# A nanobody against an iron-molybdenum cofactor biosynthesis domain, change by change

The target is the dinitrogenase iron-molybdenum cofactor biosynthesis domain-containing protein from Desulfonauticaceae.

Target sequence: MTKVLIPILGKEVAPRFDLALEVFIVEFDSKWKVVSSKNVILPESSGEEMCSLILKENVDIVLTNGIEDEYYNYLKWKKVKVIDNVMDNIENALAFLIREERRYE

Starting nanobody, numbered sequentially along the chain: DVQLVESGGGLVQPGGSLRLSCAASGDTFGLLSMGWYRQAPGKQRELVATITVEDTTNYADSVKGRFTISRDNAKNTVYLQMNSLRPEDTAVYYCNAKGLPLSSSGDQYWGQGTLVTVSS

Folding the sequences together gives this model.
Amino acid sequence: MTKVLIPILGKEVAPRFDLALEVFIVEFDSKWKVVSSKNVILPESSGEEMCSLILKENVDIVLTNGIEDEYYNYLKWKKVKVIDNVMDNIENALAFLIREERRYE
Amino acid sequence: DVQLVESGGGLVQPGGSLRLSCAASGDTFGLLSMGWYRQAPGKQRELVATITVEDTTNYADSVKGRFTISRDNAKNTVYLQMNSLRPEDTAVYYCNAKGLPLSSSGDQYWGQGTLVTVSS
């Protein structure tokens, strides 16, 4: 099971990790089939609150666009994989992730 | 940009069966909810069946028990098995794809349609 979190704006990956008010969380099985998904709306934008949500949800991979080094390094230290500079809609971003992860299986 | 191509339509007698197929382009198929809609001449397009990314299915009452939707993610294809066909099932059948539920209703994709005619 792999859990992926994406900060979103509409149907796109949010431009800034710390300014996003909405995340999409999706869980995949070992064959990369979707098992579940949900949207979480944050009461206010905060990089600290986003990091707290990521840890609370036991997220394995964050798929994001702009992220400040402070949050990137914190998540890395917490053993969360961060893939940044993703500028795409959610489906294309997830398809890219799945292609890259499958190369190493 | 997902392109959808339906096939399997044709002429069939009442009581007969057909299997429709819809092939999707690209590598996002496993992340799309798929569906079949139909439109008879002079009528509004209506939902026939849907299947989610989690393989949850839903059917219009008029086809429940006779039609089965399924998907094969390895082949990027969604199917509609139509049994016990009736003249009222005569329509152009359209394949539909929708992005993940939280991506907004703005990302929908449609095929060109395949004609199913049920008559003696």

Every structure and every outcome below was computed; none was measured in a laboratory.

## From Arg99 to Val35

The first step was Asp27Gln, in the binder's CDR1. It was predicted to impair binding strongly compared with the starting design, which stayed the best design so far. Asp27 had formed a salt bridge with the target's Arg99, on a helix. Glutamine is polar but uncharged, so the loss of that charge pairing probably mattered, although the model could not place the new side chain reliably.

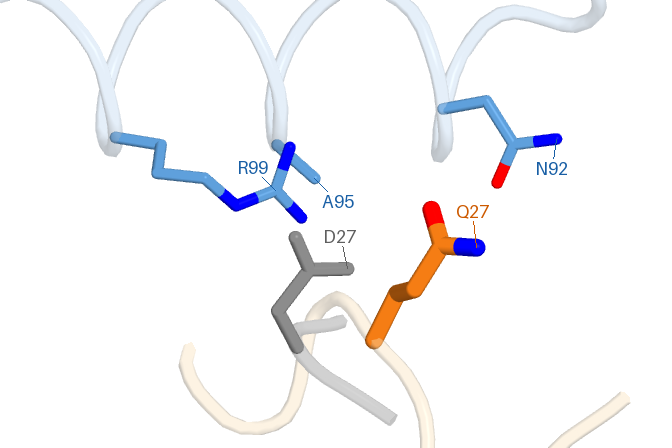
Asp27Gln beside the target's Asn92, Ala95 and Arg99, with the old side chain gray, the new one orange and the target's residues blue. In every panel, a dashed line is a polar contact in that particular model; only those that persist from model to model count as bonds in the text.

The next step, Leu100Lys in CDR3, was computed to be highly unfavorable and was not kept. Leu100 had packed against the target's Phe24 and Glu91, and its backbone hydrogen-bonded to Glu91. A likely reason is that lysine puts a charge where a greasy side chain had met an aromatic ring. Its own contacts could not be modelled with confidence.

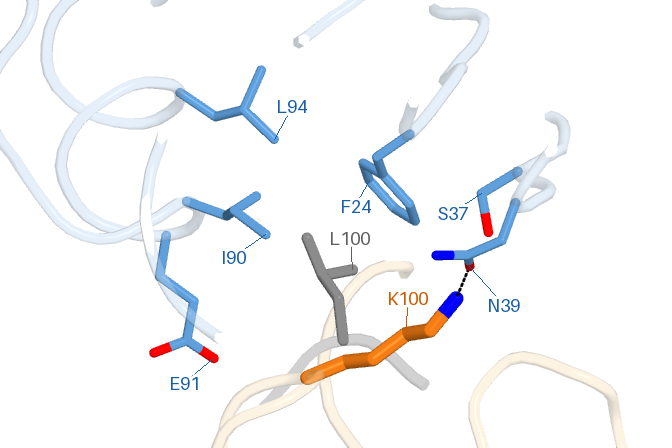
Leu100Lys near the target's Phe24, Ser37, Asn39, Ile90, Glu91 and Leu94.

Glu54Val, in CDR2, came next and came out far behind in the prediction, so Glu54 stayed. That residue had packed against Val35, on a strand of the target. Valine might seem a natural partner for another valine, but it is shorter than glutamate and has no charge, and either loss could be to blame. Where the new side chain would settle remained unclear.

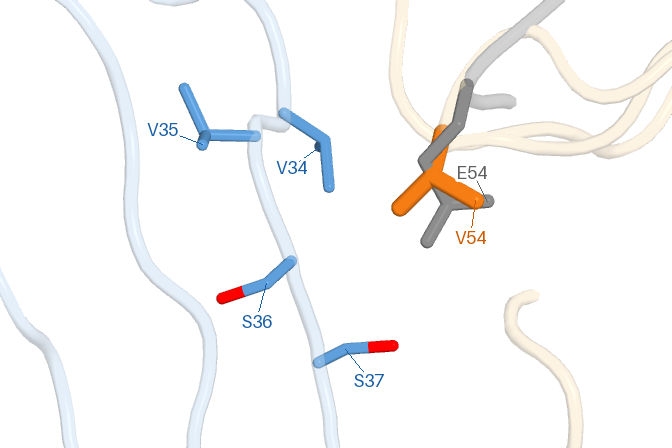
Glu54Val near the target's Val34, Val35, Ser36 and Ser37.

In CDR3, Leu102Tyr was then predicted to be harmful, by a plain margin, and was dropped. Leu102 had packed on the target's Phe24. Tyrosine is larger and could in principle stack on that ring, but no dependable position was found for it, so the contacts do not explain the result.

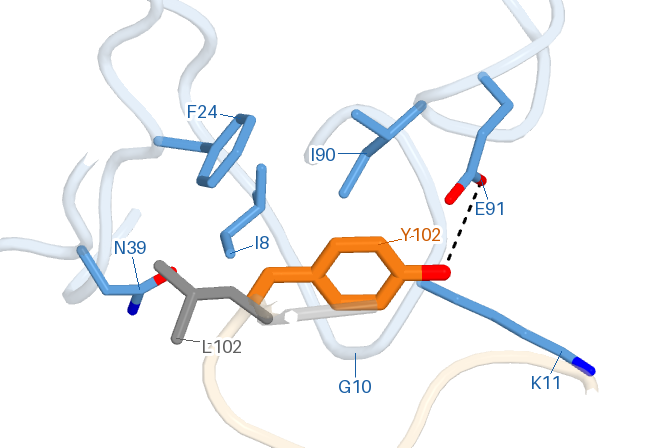
Leu102Tyr near the target's Ile8, Gly10, Lys11, Phe24, Asn39, Ile90 and Glu91.

## The first loop and the target's helix

Thr28Lys, in CDR1, came out plainly behind in the prediction, and threonine was retained. Thr28 had packed on the target's Glu91. A lysine there might be expected to attract the glutamate, yet no such pairing was modelled with confidence. The contacts leave this result unexplained.

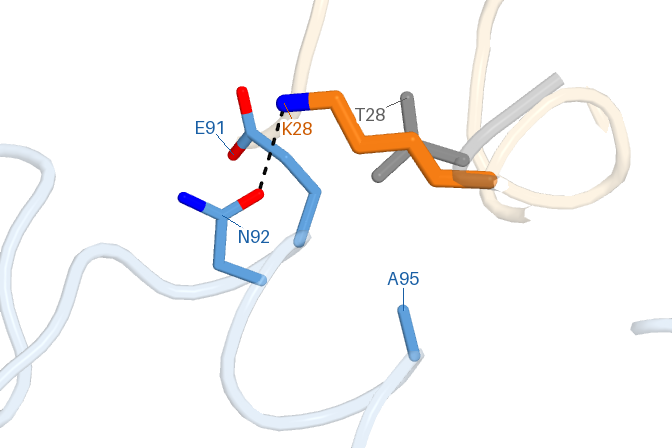
Thr28Lys near the target's Glu91, Asn92 and Ala95.

The following step paired Thr28Tyr with Leu31Asn, both in CDR1. Together they were computed to be very unfavorable, and neither was carried forward. Thr28 had rested on Glu91, while Leu31 had packed against the target's Phe28, Glu91, Leu94 and Ala95. Swapping leucine for polar asparagine in that largely greasy setting probably cost something, but the pair cannot be separated, and neither new residue had a trustworthy placement.

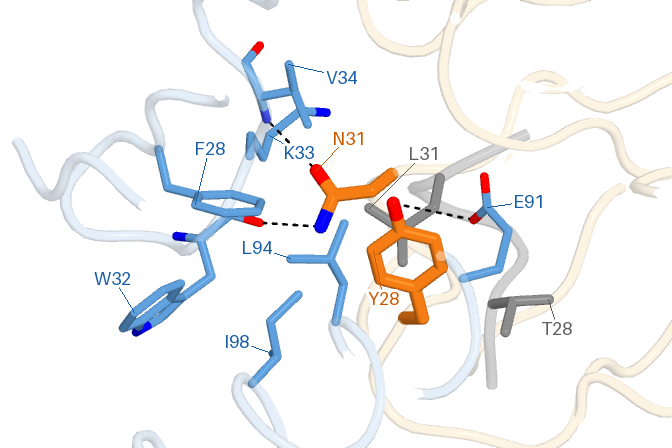
Thr28Tyr and Leu31Asn near the target's Phe28, Trp32, Lys33, Val34, Glu91, Leu94 and Ile98.

Leu31Val tested that position alone. It was predicted to impair binding strongly, and Leu31 stayed in the best design so far. Valine is still hydrophobic but smaller, so it may fill the space beside Phe28, Leu94 and Ala95 less well. This is only an inference, since the new contacts were uncertain.

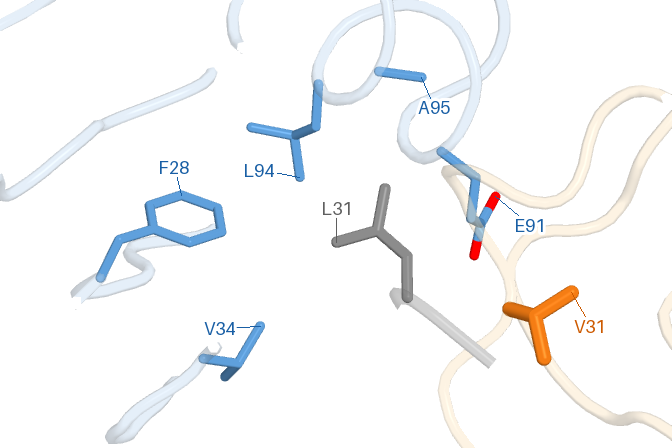
Leu31Val, laid onto the earlier design's pose, near the target's Phe28, Val34, Glu91, Leu94 and Ala95.

## The third loop and the Val35 strand

Ser103Tyr, in CDR3, was predicted to be severely harmful and was rejected. Ser103 had made no lasting contact with the target, so no known interaction was given up. Tyrosine is much bulkier than serine, and crowding is a plausible cause, though the model offered no reliable view of the new side chain.

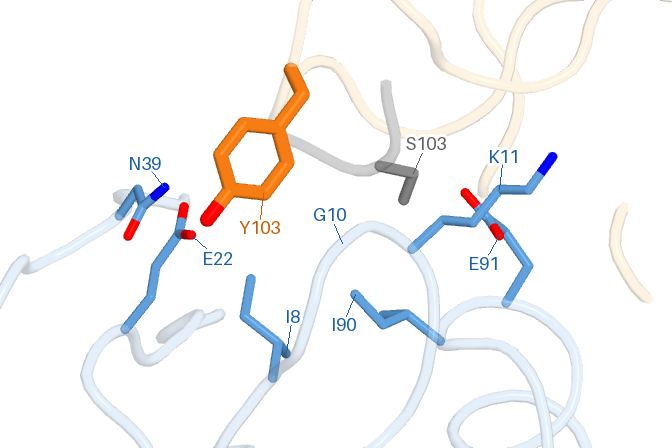
Ser103Tyr, laid onto the earlier design's pose, near the target's Ile8, Gly10, Lys11, Glu22, Asn39, Ile90 and Glu91.

Glu54Leu returned to CDR2 and came out far behind in the prediction, leaving Glu54 in place. The glutamate had packed on the target's Val35. Leucine is longer than valine but equally uncharged, so loss of the negative charge is the simpler explanation shared by both changes. Again, the new contacts could not be pinned down.

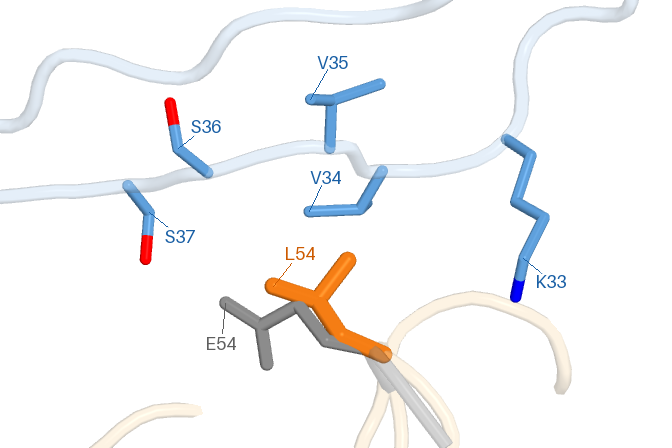
Glu54Leu, laid onto the earlier design's pose, near the target's Lys33, Val34, Val35, Ser36 and Ser37.

## Phe24, Asn39 and the Lys33 loop

The next step joined two CDR3 changes, Leu100Ile and Pro101Gln. The pair was predicted to improve binding by a plain margin, and both were carried forward. Ile100 kept the packing on the target's Phe24 and Glu91 and the backbone hydrogen bond to Glu91. Pro101 had made no steady contact, whereas Gln101 packed on Phe24 and Ile90 and hydrogen-bonded to Asn39 and to the backbone of Gly10. Leu102 lost its packing on Phe24. The new polar contacts suggest that glutamine helped, but neither change was tested alone.

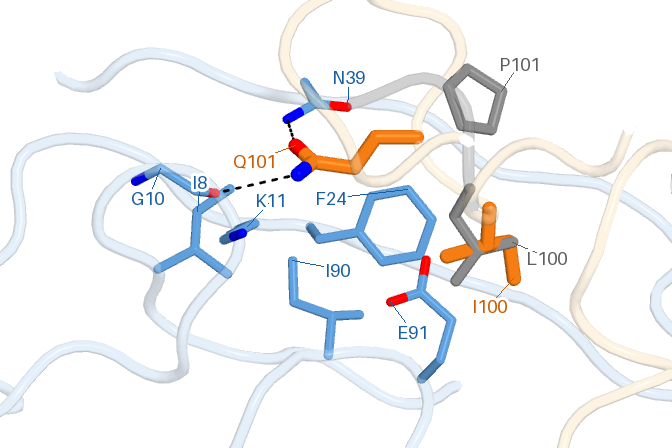
Leu100Ile and Pro101Gln near the target's Ile8, Gly10, Lys11, Phe24, Asn39, Ile90 and Glu91.

On that new background came Val53Pro, in CDR2. It was computed to be favorable, again plainly, and joined the best design so far. Val53 had packed on Val34, in a loop of the target. Pro53 kept that contact and added a backbone hydrogen bond to Lys33, while the neighboring Glu54 gained packing on Ser36. These added contacts may account for the gain.

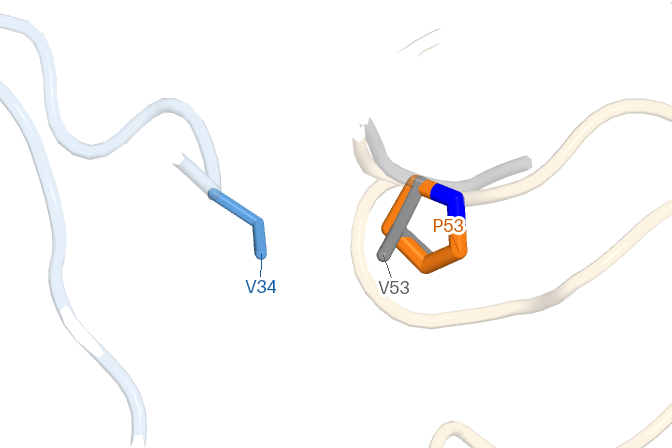
Val53Pro beside the target's Val34.

## Arg99, Glu91 and Lys11

Asp27Gln was then tried again, now together with Ser105Gln in CDR3. The pair came out plainly behind in the prediction, and both changes were discarded. Gln27 replaced the salt bridge to the target's Arg99 with a hydrogen bond, probably a weaker link because it lacks the opposite charge. Gln105 brushed Gly10 and Lys11, where Ser105 had only grazed Lys11. The share of each change is unknown.

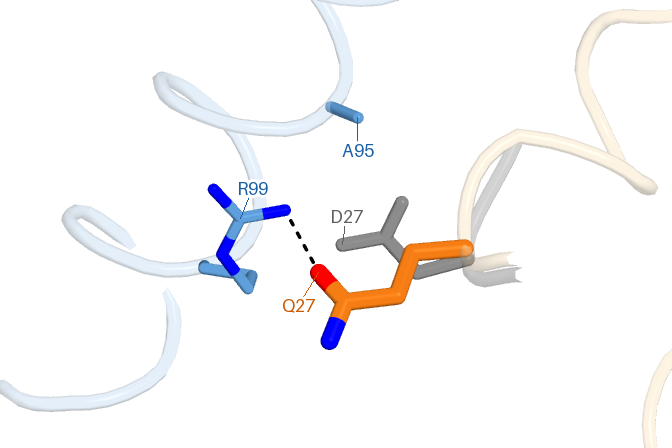
Asp27Gln beside the target's Ala95 and Arg99.

Ile100Lys put lysine back at that CDR3 position and was predicted to be strongly harmful, so Ile100 stayed. Lys100 kept its packing on Phe24 and its backbone hydrogen bond to Glu91, but lost the packing on Glu91. Elsewhere, Thr28 gained packing on Asn92, Glu54 lost Val35, and Gln101 lost both Phe24 and its bond to the Gly10 backbone. A charged side chain beside Phe24 probably suits the site poorly.

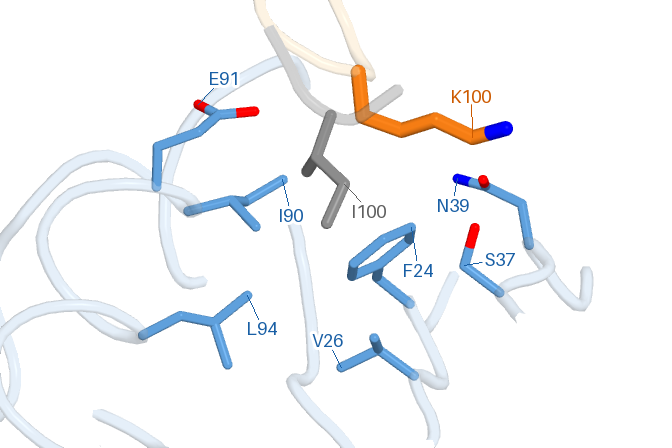
Ile100Lys near the target's Phe24, Val26, Ser37, Asn39, Ile90, Glu91 and Leu94.

Glu54Trp in CDR2 and Asp107Tyr in CDR3 were tried together. They were computed to be highly unfavorable, and neither was kept. Trp54 still packed on Val34 and Val35 but not on Ser36. Tyr107 still packed on Lys11 but, being uncharged, lost Asp107's salt bridge with it. Gln101 also lost its hydrogen bond to Asn39. The lost charges are a reasonable suspect, but the two effects cannot be separated.

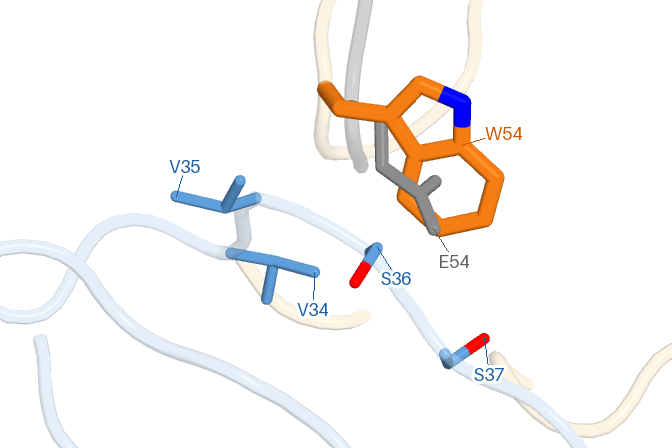
Glu54Trp near the target's Val34, Val35, Ser36 and Ser37.

## Ser37, the helix and the neighboring strand

Leu102Lys, in CDR3, was predicted to be helpful by a plain margin and was carried forward. By this stage Leu102 had no steady contact with the target. Lys102 made a hydrogen bond to the backbone of Ser37, and this polar link is the likely reason for the gain.

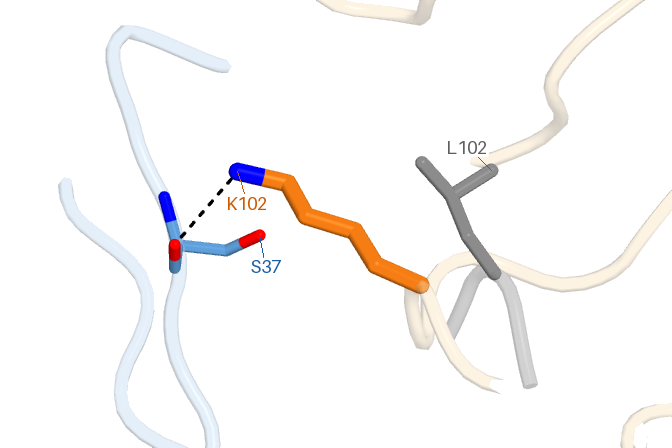
Leu102Lys beside the target's Ser37.

Asp27Ile and Leu31Ser, both in CDR1, came next as a pair. They were predicted to impair binding severely, and the best design so far was unchanged. Asp27 had its salt bridge with Arg99, and Leu31 its packing on Phe28, Glu91, Leu94 and Ala95. Isoleucine cannot supply the charge, nor serine the greasy bulk. How much each change cost is unclear, as neither could be placed securely.

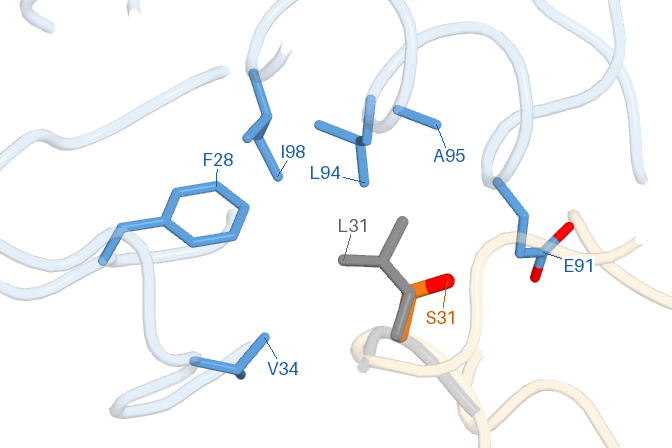
Leu31Ser, laid onto the earlier design's pose, near the target's Phe28, Val34, Glu91, Leu94, Ala95 and Ile98.

Leu32Asn, also in CDR1, came out far behind in the prediction and was not kept. Both Leu32 and Asn32 made only marginal contact with the target's Glu91. The visible difference was next door, where Leu31 lost its packing on Ala95. That may be part of the reason, but it seems small for so large an effect.

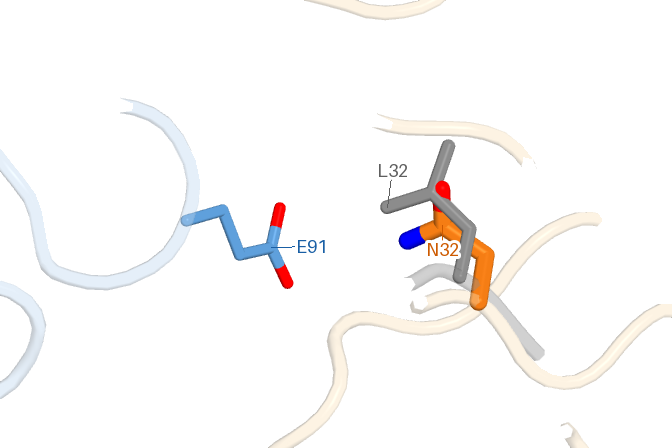
Leu32Asn beside the target's Glu91.

Glu54Phe, in CDR2, was computed to be very unfavorable, and Glu54 was retained. Phe54 packed on the same Val34, Val35 and Ser36 as the glutamate had, so lost packing does not explain the result. The missing negative charge might.

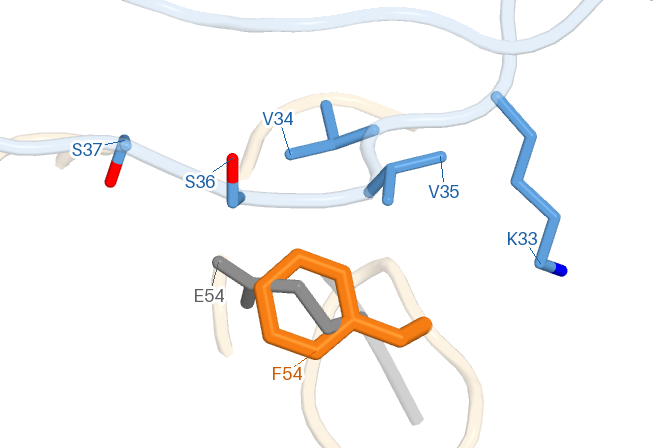
Glu54Phe near the target's Lys33, Val34, Val35, Ser36 and Ser37.

The overall best was therefore the design reached with Leu102Lys, which carries Val53Pro, Leu100Ile, Pro101Gln and Leu102Lys. It was predicted to bind far better than the starting nanobody.

Final sequence: DVQLVESGGGLVQPGGSLRLSCAASGDTFGLLSMGWYRQAPGKQRELVATITPEDTTNYADSVKGRFTISRDNAKNTVYLQMNSLRPEDTAVYYCNAKGIQKSSSGDQYWGQGTLVTVSS

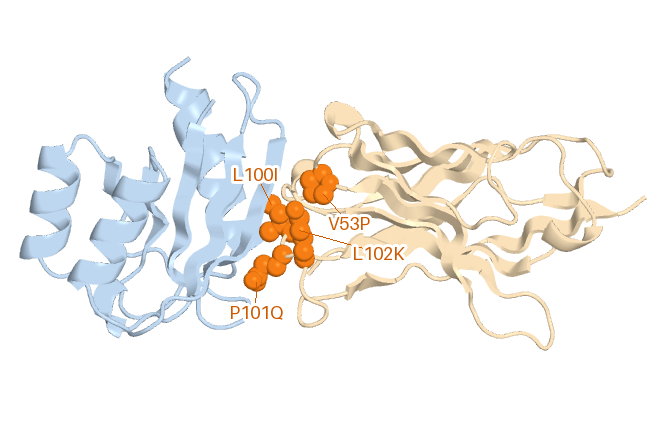
The whole final complex, with the target pale blue, the binder pale orange and the changed side chains as orange spheres.

## What this target wants from a binder

The predictions favor a binder that matches the target's charges at the edges and its greasy surface in between. Position 27 calls for a negative charge facing Arg99: glutamine alone was predicted to be harmful, and the pairs that removed Asp27 fared badly too. Asp107 appears to play a similar role at Lys11, though it was changed only alongside Glu54. Asp55, never varied, pairs with Lys33.

Position 31 favors leucine, since even valine was predicted to be much worse. Position 100 favors a greasy side chain beside Phe24; lysine was strongly disfavored on two backgrounds. Isoleucine worked there in company with Gln101, whose polar side chain reaches Asn39 and Gly10, so the credit remains shared.

Position 54 favors glutamate. Valine, leucine and phenylalanine were all strongly disfavored, as was tryptophan in a pair, so extra greasy surface near Val35 is best avoided. Proline suits position 53, beside Val34 and Lys33. At position 102, lysine reaching the Ser37 backbone was favored, while tyrosine was not. Thr28, Leu32 and Ser103 are best left alone, even though their contacts do not fully explain why.